The binder covered a surface of a histidine kinase from Acetobacteraceae that was made up of helices, a connecting loop and the edge of a β-sheet, with charged and nonpolar side chains mixed across it. The sequence used may represent just one domain of the protein.

Target sequence: MTDTAASDFSAESIRNLLGRKRQEKEEERRLYEAKMKAERDKLRAAFMEREVQPEAIERVAAVVWKAIEAGDKEALLFRFPSDWLPDQGRSITNHESNWHAHLDGFAKRAYDYYERELEPRGFQLRVQILDWPGGMPGDVGFFIQWKHSEEL

The starting design was a 65-residue minibinder: QRLSRSARSYFDLAFRALRYFIAGDSAAARRLRRRLRRAREDGAPEDEARELFEEVVELLPNPPR

The two are predicted to dock like this:
């Protein structure tokens, strides 16, 4: 217990000190959260800027063959936070037929690539919310599938 | 706990971010994940954790080799 001058020792001064400490702790929390949001925004910026790379077909093939070796019928191509989408992933969560209209950044470019390069080769694309932290939609996953028509 | 709160946050962001964009790991992504795991286990300070997170940020827009 640190010594306190007798003139400063009162219930009112203690209440004021505790109130100030609570405010200081809350402000520290807010500043820390703002800092971490800024760091997360660097990832979002990378997502908004990322292009489909020239090597995309090779990477899709590698992912597909690895999944086949594991006995899987589909493979996860990539994942990203749902809150990076303009609708926060609502159309995907709600299974809306127009969900692809709400894509942005790399996800939009990846969908366009799929439509142009993979769909004509007989592949299908499935989208799904992968997890639900705190009951809220988490990450979106894009899956490539190679089902024959009977299983569709 | 050897990690500061900030260092832990950078490691959590970095590990989560390595799952974004490309699920099939490249050799570069696997090497970076191993470096992150080792640094976290060693109780790396915040500035080292931030540096590693920045390497992840740089990896994500570029094709892995």
């Amino acid at each position: 217990m640190t010594d306190t001058a007798a003139s400063d020792f009162s219930a009112e001064s203690i209440r004021n000190l505790l109130g100030r400490k609570r405010q200081e702790k809350e402000e520290e929390r807010r500043l820390y959260e703002a800092k971490m949001k800024a760091e997360r925004d660097k990832l979002r910026a990378a997502f908004m800027e990322r292009e489909v790379q020239p090597e995309a077909i090779e990477r899709v093939a590698a992912v597909v063959w690895k999944a086949i070796e594991a006995g899987d019928k589909e493979a996860l191509l990539f994942r990203f936070p749902s809150d990076w989408l303009p609708d926060q992933g609502r159309s995907i969560t709600n299974h809306e037929s127009n969900w692809h209209a709400h894509l942005d950044g790399f996800a939009k470019r990846a969908y366009d690539y799929y439509e142009r390069e993979l769909e004509p080769r007989g592949f299908q694309l499935r989208v799904q919310i992968l997890d639900w932290p705190g009951g809220m939609p988490g990450d979106v996953g894009f899956f490539i599938q190679w089902k024959h028509s009977e299983e569709l | 706990q050897r990690l500061s709160r900030s260092a832990r946050s950078y490691f959590d962001l970095a590990f989560r971010a390595l799952r974004y964009f490309i699920a099939g790991d490249s050799a570069a992504a696997r090497r970076l994940r191993r470096r992150l795991r080792r640094a976290r286990e060693d109780g790396a300070p915040e500035d080292e954790a931030r540096e590693l997170f920045e390497e992840v940020v740089e990896l994500l827009p570029n094709p892995p080799r």

All structures and binding effects described here were computed, and none was measured.

In the starting model, the binder's first helix ran along the target helix bearing Tyr32, Met36, Glu39 and Leu43. The end of that binder helix and the loop after it reached the target strand around Leu77 and Arg79, while the binder's third helix lay near target Lys35 and Lys42. Each design was made from the running best, initially the starting design, and compared with it.

With F21W applied, binding to the target was presumably maintained. Binder Phe21, at the end of the first helix, had rested against target Phe47, Arg50 and Phe106, with a backbone hydrogen bond to Arg79. Tryptophan kept Phe47 and Arg50 and added Ala46, but lost Phe106 and the hydrogen bond. The larger ring seemed to trade one set of contacts for another, and it was not kept.

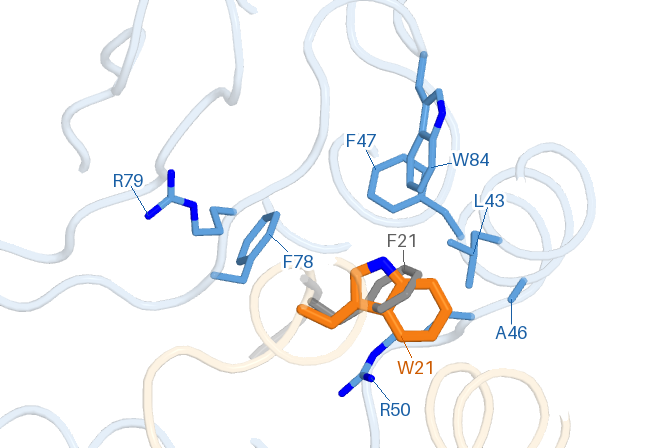
F21W near target Ala46, Phe47, Arg50 and Arg79, with the old side chain in gray, the new one in orange and target residues in blue. Only one of the repeated predictions is pictured each time, with dashes for its possible hydrogen bonds; the text goes by what most predictions agree on, which may be fewer bonds.

If R19E+G24V was introduced, binding was predicted to stay about the same. Binder Arg19, in the first helix, had sat close to the similarly charged target Arg79, and glutamate lay against that residue instead. In the loop, binder Gly24 had grazed target Val63 and Leu77, whereas valine found no lasting contact. The better charge match brought no net gain in this pairing, and the starting design remained the running best.

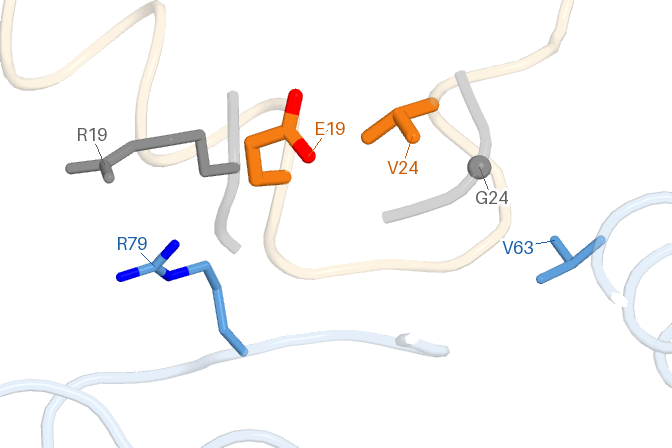
R19E+G24V with target Val63 and Arg79.

When A17E+Y20S was applied, predicted binding weakened greatly. Binder Tyr20 had spread over target Arg79, Phe80, Pro81 and Trp84, but serine reached only Phe78. Binder Glu17 still met target Leu43, now setting a charge against a hydrocarbon side chain. The binder shifted, and its Ala23 lost a backbone hydrogen bond to target Leu77. Either of these first-helix changes could have been responsible, and both were dropped.

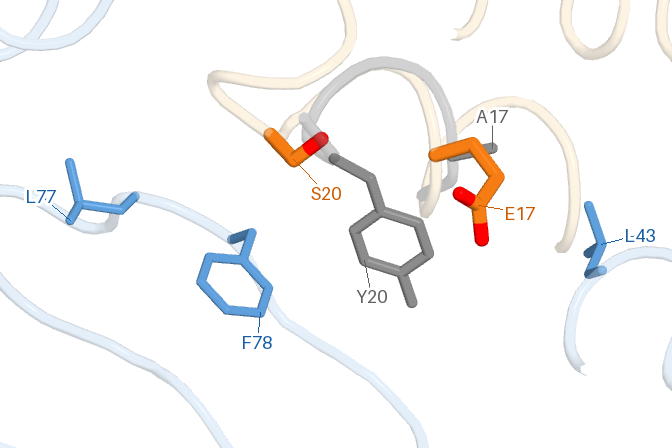
A17E+Y20S with target Leu43, Leu77 and Phe78, the old binder laid onto the new pose.

With R19E+G24F applied, binding was presumably enhanced. Binder Glu19 again lay against target Arg79. Where glycine had offered almost nothing, binder Phe24 settled among target Val52, Ala56, Val60, Phe78, Phe106 and Tyr113, and made a backbone hydrogen bond to Arg50. The neighboring binder residues Ile22 and Ala23 also picked up target Leu76 and Val60, respectively. Since R19E had given no gain alongside valine, the likely cause was the phenyl ring filling a hydrophobic pocket. This design became the running best, and both changes were carried forward.

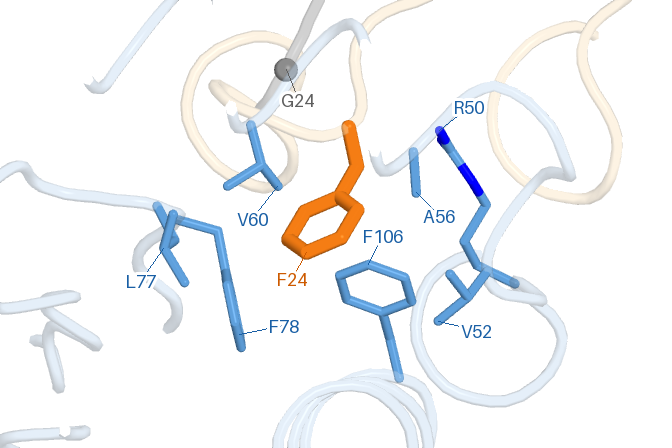
G24F among target Val52, Ala56, Val60, Phe78 and Phe106, the old binder laid onto the new pose.

If A17Y+R30Y was introduced, the prediction was for much weaker binding. Tyrosine at binder position 17 touched target Leu43, as alanine had, so its bulk bought no new partner and may have crowded the interface. In the second helix, binder Arg30 had been near the positive target Arg59, while Tyr30 made no stable contact. The pair was discarded.

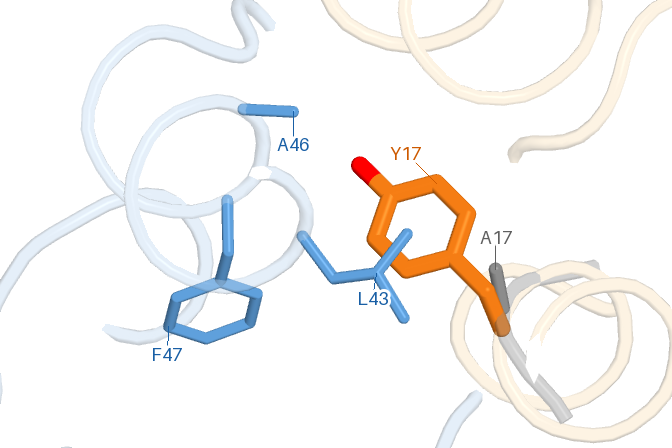
A17Y beside target Leu43, Ala46 and Phe47.

When R30Y was applied alone, binding was expected to weaken. It removed the apparent repulsion from target Arg59 and put no contact in its place, which left the loss unexplained. The drop was smaller than with A17Y included, suggesting that tyrosine at binder position 17 had done harm of its own. The running best kept Arg30.

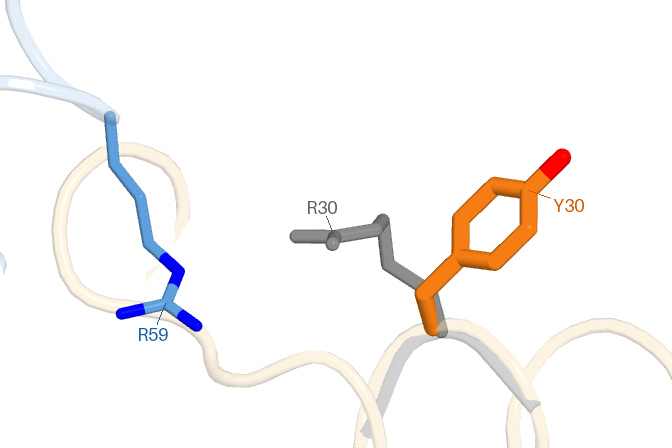
R30Y and target Arg59.

With L13V+R50K applied, binding was presumably much reduced. Binder Leu13, in the first helix, had leaned on target Arg40, and valine touched both Arg40 and Leu43. The binder's own Arg50, in the third helix, had no persistent partner, and lysine only brushed target Glu39. These contacts did not account for so large a loss, although β-branched valine generally suits a helix less well than leucine. Neither change was retained.

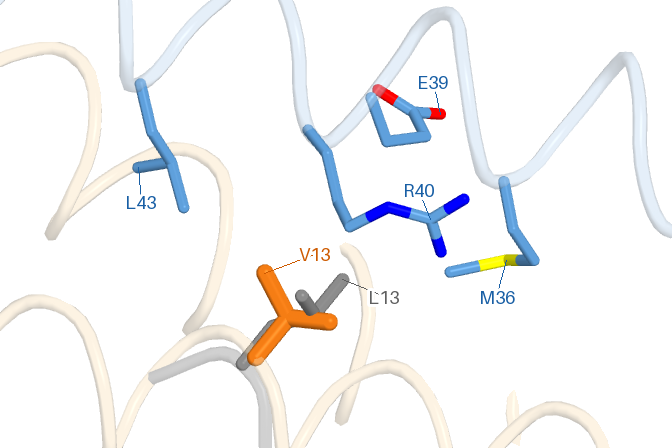
L13V with target Met36, Glu39, Arg40 and Leu43.

If F24Y+F53I was introduced, binding was predicted to fall sharply. Binder Tyr24 kept target Phe106 but gave up Val52, Ala56, Val60, Phe78 and Tyr113, lying instead against Arg50, Gln53 and Arg59. A hydroxyl is costly to bury among nonpolar groups, which may be why the ring left the pocket. In the third helix, binder Phe53 had covered target Glu39 and Leu43, while isoleucine held only Glu39. With both sites disturbed, the loss could not be assigned to either, and both phenylalanines stayed.

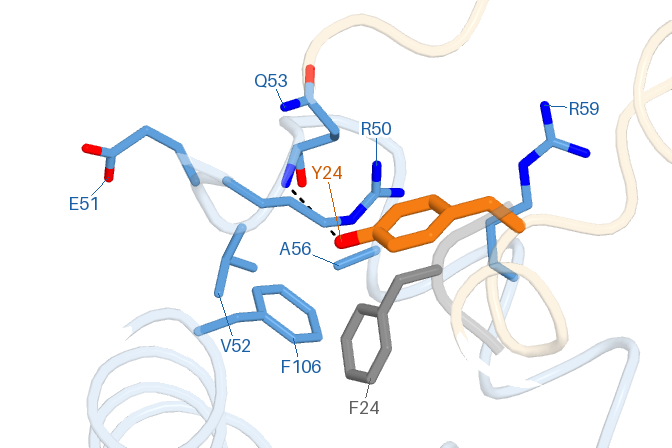
F24Y with target Arg50, Val52, Gln53, Arg59 and Phe106.

When S6Y was applied, the computed binding weakened. Binder Ser6, early in the first helix, had only skimmed target Tyr32 and Lys35, whereas tyrosine lay against both and against Met36. Farther along, binder Tyr20 lost touch with target Arg79, and binder Arg16 came near that same positive charge. The big ring may have nudged the helix at a cost elsewhere, and it was not adopted.

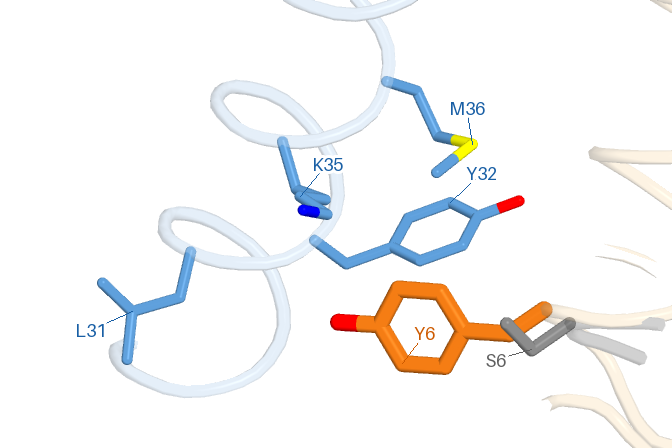
S6Y beside target Tyr32, Lys35 and Met36.

With Y20I applied, binding was presumably strengthened. In the running best, binder Tyr20 had contacted target Leu43, Arg79, Phe80, Pro81 and Trp84. Isoleucine kept only Trp84 from that set, but reached Phe47 and formed a backbone hydrogen bond with Arg79. A compact hydrophobic side chain apparently fitted here while letting the main chain approach the target strand. Y20I joined R19E+G24F in the new running best.

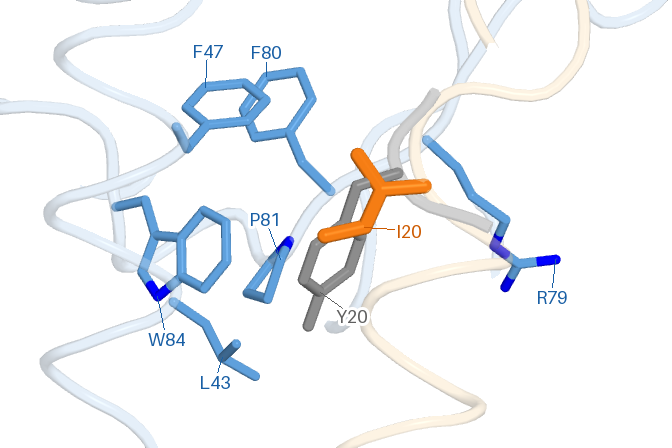
Y20I with target Phe47, Arg79, Phe80, Pro81 and Trp84.

If F53Y was introduced, binding was expected to decline. Binder Tyr53 preserved the contacts with target Glu39 and Leu43 and added hydrogen bonds to the side chain and backbone of Glu39. Meanwhile, binder Tyr10 lost its own hydrogen bond to Glu39 and its contact with target Met36, bonding to Lys35 instead. The new hydroxyl may have rearranged existing interactions without repaying the cost of its burial. Phe53 was retained.

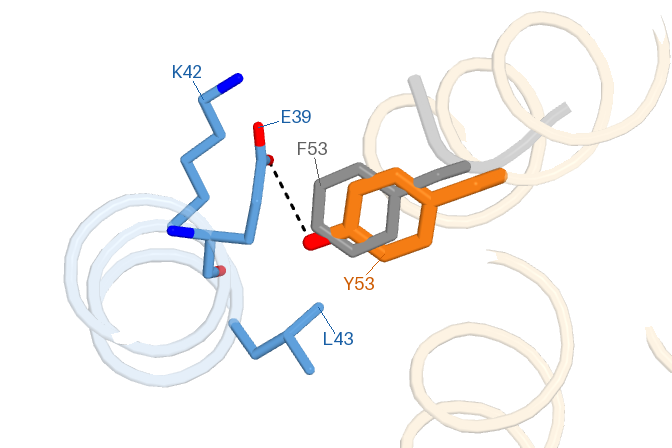
F53Y with target Glu39, Lys42 and Leu43.

When S6V+Y10L was applied, predicted binding remained about level. Binder Val6 sat more fully against target Tyr32 than serine had. One turn along the helix, binder Leu10 still touched target Glu39, but lacked the tyrosine's hydrogen bond to it and its contact with Met36. Binder Arg50 gained a salt bridge to Glu39, while binder Asp25 and Glu46 lost theirs to target Arg59 and Lys35. Gains and losses seemed to balance, and the running best stood.

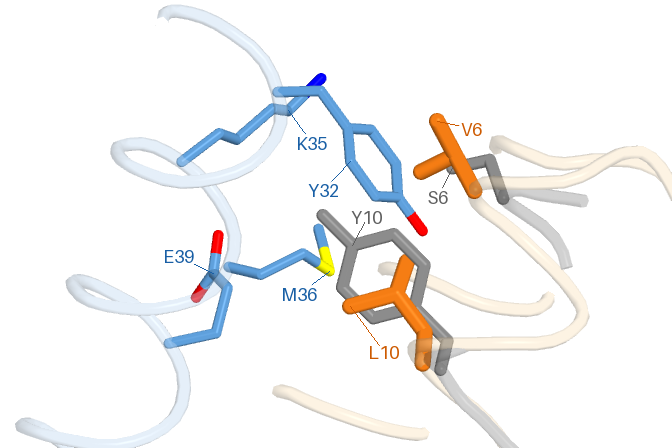
S6V+Y10L with target Tyr32, Lys35, Met36 and Glu39.

With F53I+E54L applied, binding was presumably far weaker. Binder Ile53 held neither of the phenylalanine's partners, target Glu39 and Leu43. Binder Glu54 had formed a salt bridge with target Lys42, despite lying near the negative Glu39, and leucine merely grazed the two. The third helix thus lost an aromatic contact and an ion pair together, in unknown shares of the damage. Both changes were set aside.

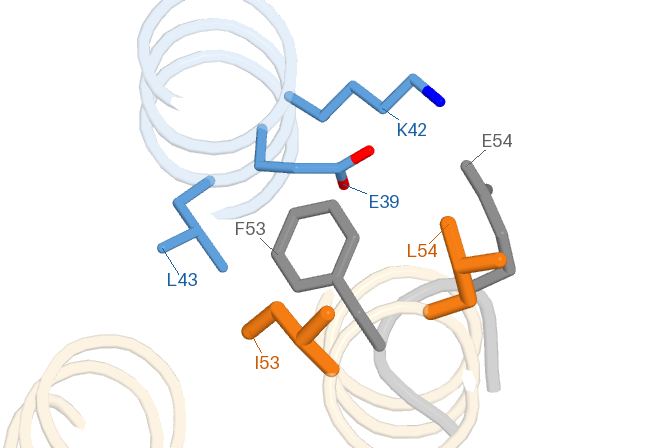
F53I+E54L with target Glu39, Lys42 and Leu43.

If R50Q was introduced, binding was predicted to hold steady. Binder Arg50 had no regular partner in the running best, and glutamine made only glancing contact with target Glu39. The position appeared not to need a positive charge. That hinted at L13V as the cause of the loss with L13V+R50K, though lysine was never tested alone. R50Q was not carried forward.

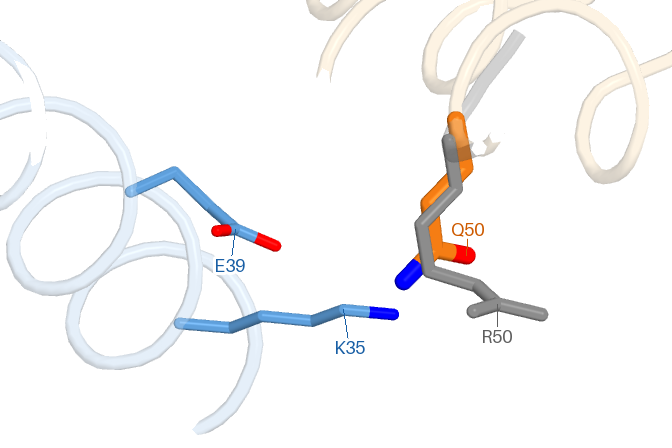
R50Q near target Lys35 and Glu39.

When I22H+E54D was applied, the modelled binding persisted almost unchanged. Binder Ile22, in the loop, had lain across target Leu76, Leu77 and Phe78, and histidine kept the two leucines. The shorter binder Asp54 lost the salt bridge to target Lys42 while staying near Glu39. That bridge therefore looked dispensable, which cast more suspicion on F53I in the earlier pairs. The running best was left as it was.

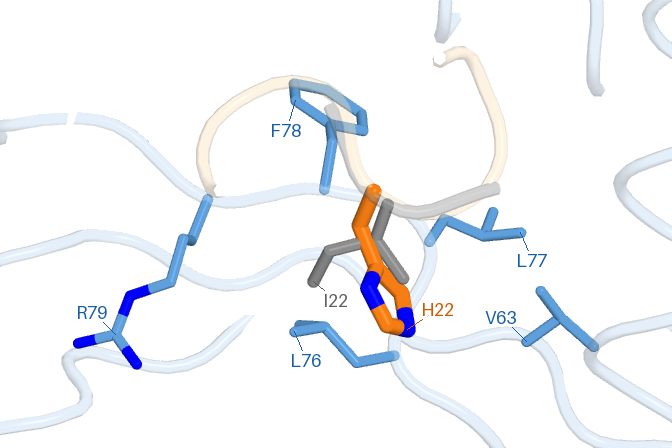
I22H against target Leu76, Leu77 and Phe78.

With R5P+I22H applied, binding was presumably preserved. Binder Arg5 had rested on target Tyr32, which proline scarcely reached, and binder His22 again lay on target Leu76 and Leu77. Binder Asn62 gained a hydrogen bond to target Glu49. Proline is often tolerated at the start of a helix, and the Tyr32 contact seemed to matter little. Neither change was taken up.

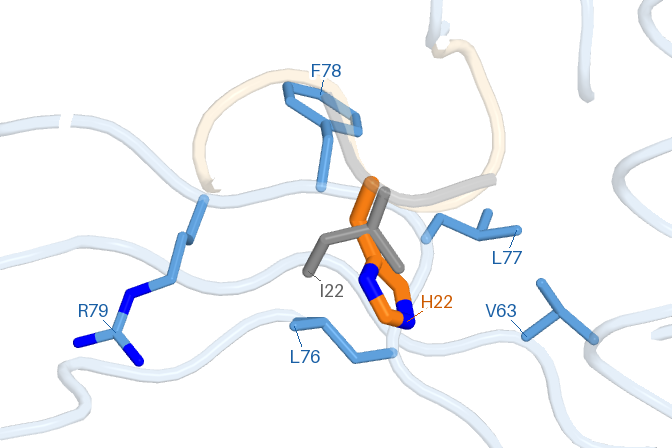
I22H with target Val63, Leu76, Leu77 and Phe78.

If F21W+I22E was introduced, weaker binding was predicted. Binder Trp21 made only light contact with target Ala46, Phe47 and Arg50, missing Phe106, and binder Glu22 lost the hold that isoleucine had on the target strand. On either side, binder Ile20 lost target Phe47 and binder Ala23 lost Val60 and Val63. A carboxylate is a poor partner for leucines and was the likelier cause, but F21W had been neutral only in the starting design and could not be cleared. The pair was dropped.

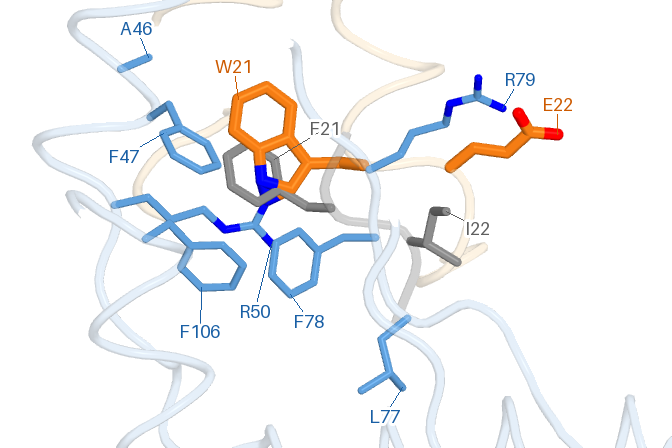
F21W+I22E with target Phe47, Arg50, Leu77, Phe78 and Phe106.

When S6V was applied alone, binding was expected to stay much as it was. Valine again made fuller contact with target Tyr32 than serine did, while binder Glu46 lost its salt bridge to target Lys35. The similar result for S6V+Y10L implied that Y10L had also been roughly neutral. The running best kept Ser6.

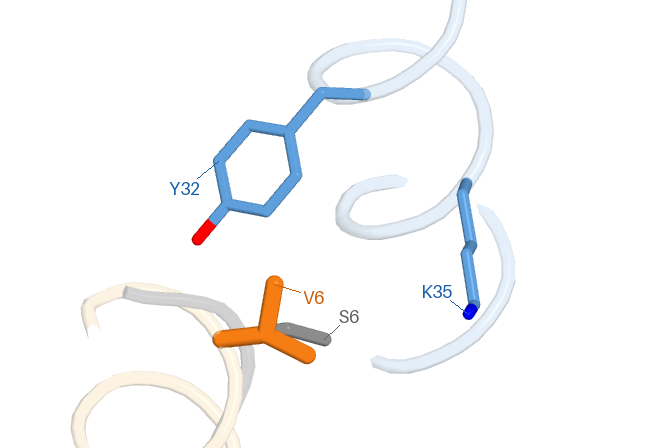
S6V beside target Tyr32 and Lys35.

With A23G applied, binding was presumably greatly reduced. Binder Ala23 had nestled against target Val60, Val63 and Leu77. Glycine kept the backbone hydrogen bond to Leu77 but lost the nonpolar contacts. Binder Ile22 also lost target Phe78, and binder Asp25 exchanged its salt bridge with target Arg59 for a backbone hydrogen bond. Removing one methyl group probably both left a gap and loosened the loop, and the change was not kept.

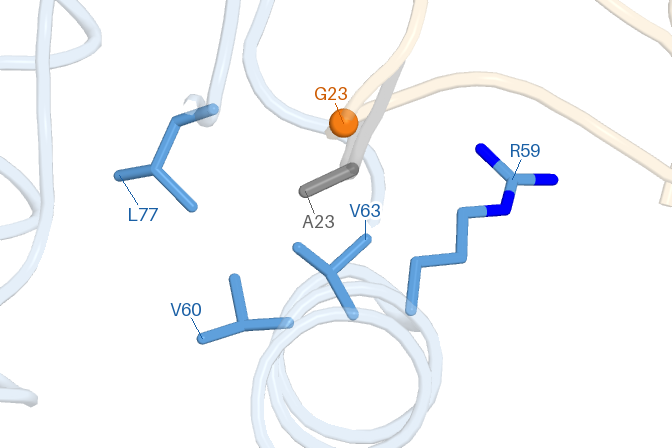
A23G with target Arg59, Val60, Val63 and Leu77.

The best design overall carried R19E+Y20I+G24F. It was predicted to bind far better than the starting design, and its interface was modelled with confidence.

Final sequence: QRLSRSARSYFDLAFRALEIFIAFDSAAARRLRRRLRRAREDGAPEDEARELFEEVVELLPNPPR

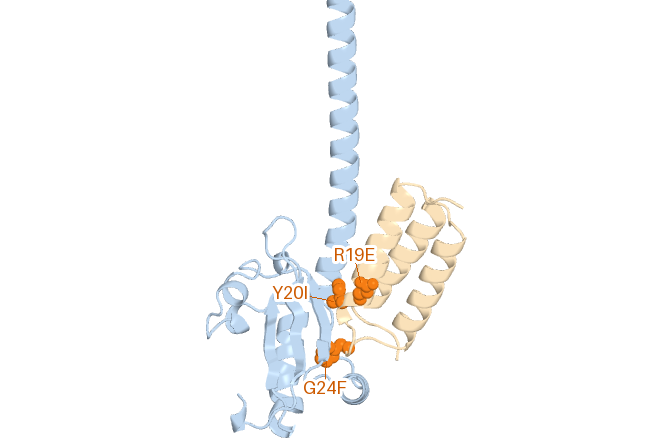
The final complex, with the target in pale blue, the binder in pale orange and the side chains that differ from the start as orange spheres.

Taken together, the predictions favored a close hydrophobic fit from binder positions 20 to 24, supported by backbone hydrogen bonds to target Arg50, Leu77 and Arg79. They favored phenylalanine at 24, in the pocket lined by target Val52, Ala56, Val60, Phe78, Phe106 and Tyr113, and alanine at 23, against Val60, Val63 and Leu77. Position 20 did best with isoleucine against target Phe47 and Trp84, position 21 was suited by phenylalanine, and position 22 took isoleucine or histidine over the target's strand leucines. Around target Arg40 and Leu43, the predictions favored keeping binder Leu13, a small Ala17 and a Phe53 without a hydroxyl.

The computed results argued against glycine at binder position 23 and tyrosine at 6, 30 or 53. Less certainly, because they came in pairs, they also disfavored valine at 13, bulk or charge at 17, serine at 20, glutamate at 22, tyrosine at 24 and isoleucine at 53. Binder positions 5, 10, 50 and 54 tolerated some substitution, and Glu19 was carried along without evidence of a benefit of its own. Relieving a charge repulsion or adding hydrogen bonds did not reliably help, and the predicted gains came with nonpolar side chains that fitted the surface around target Phe47 and Phe78.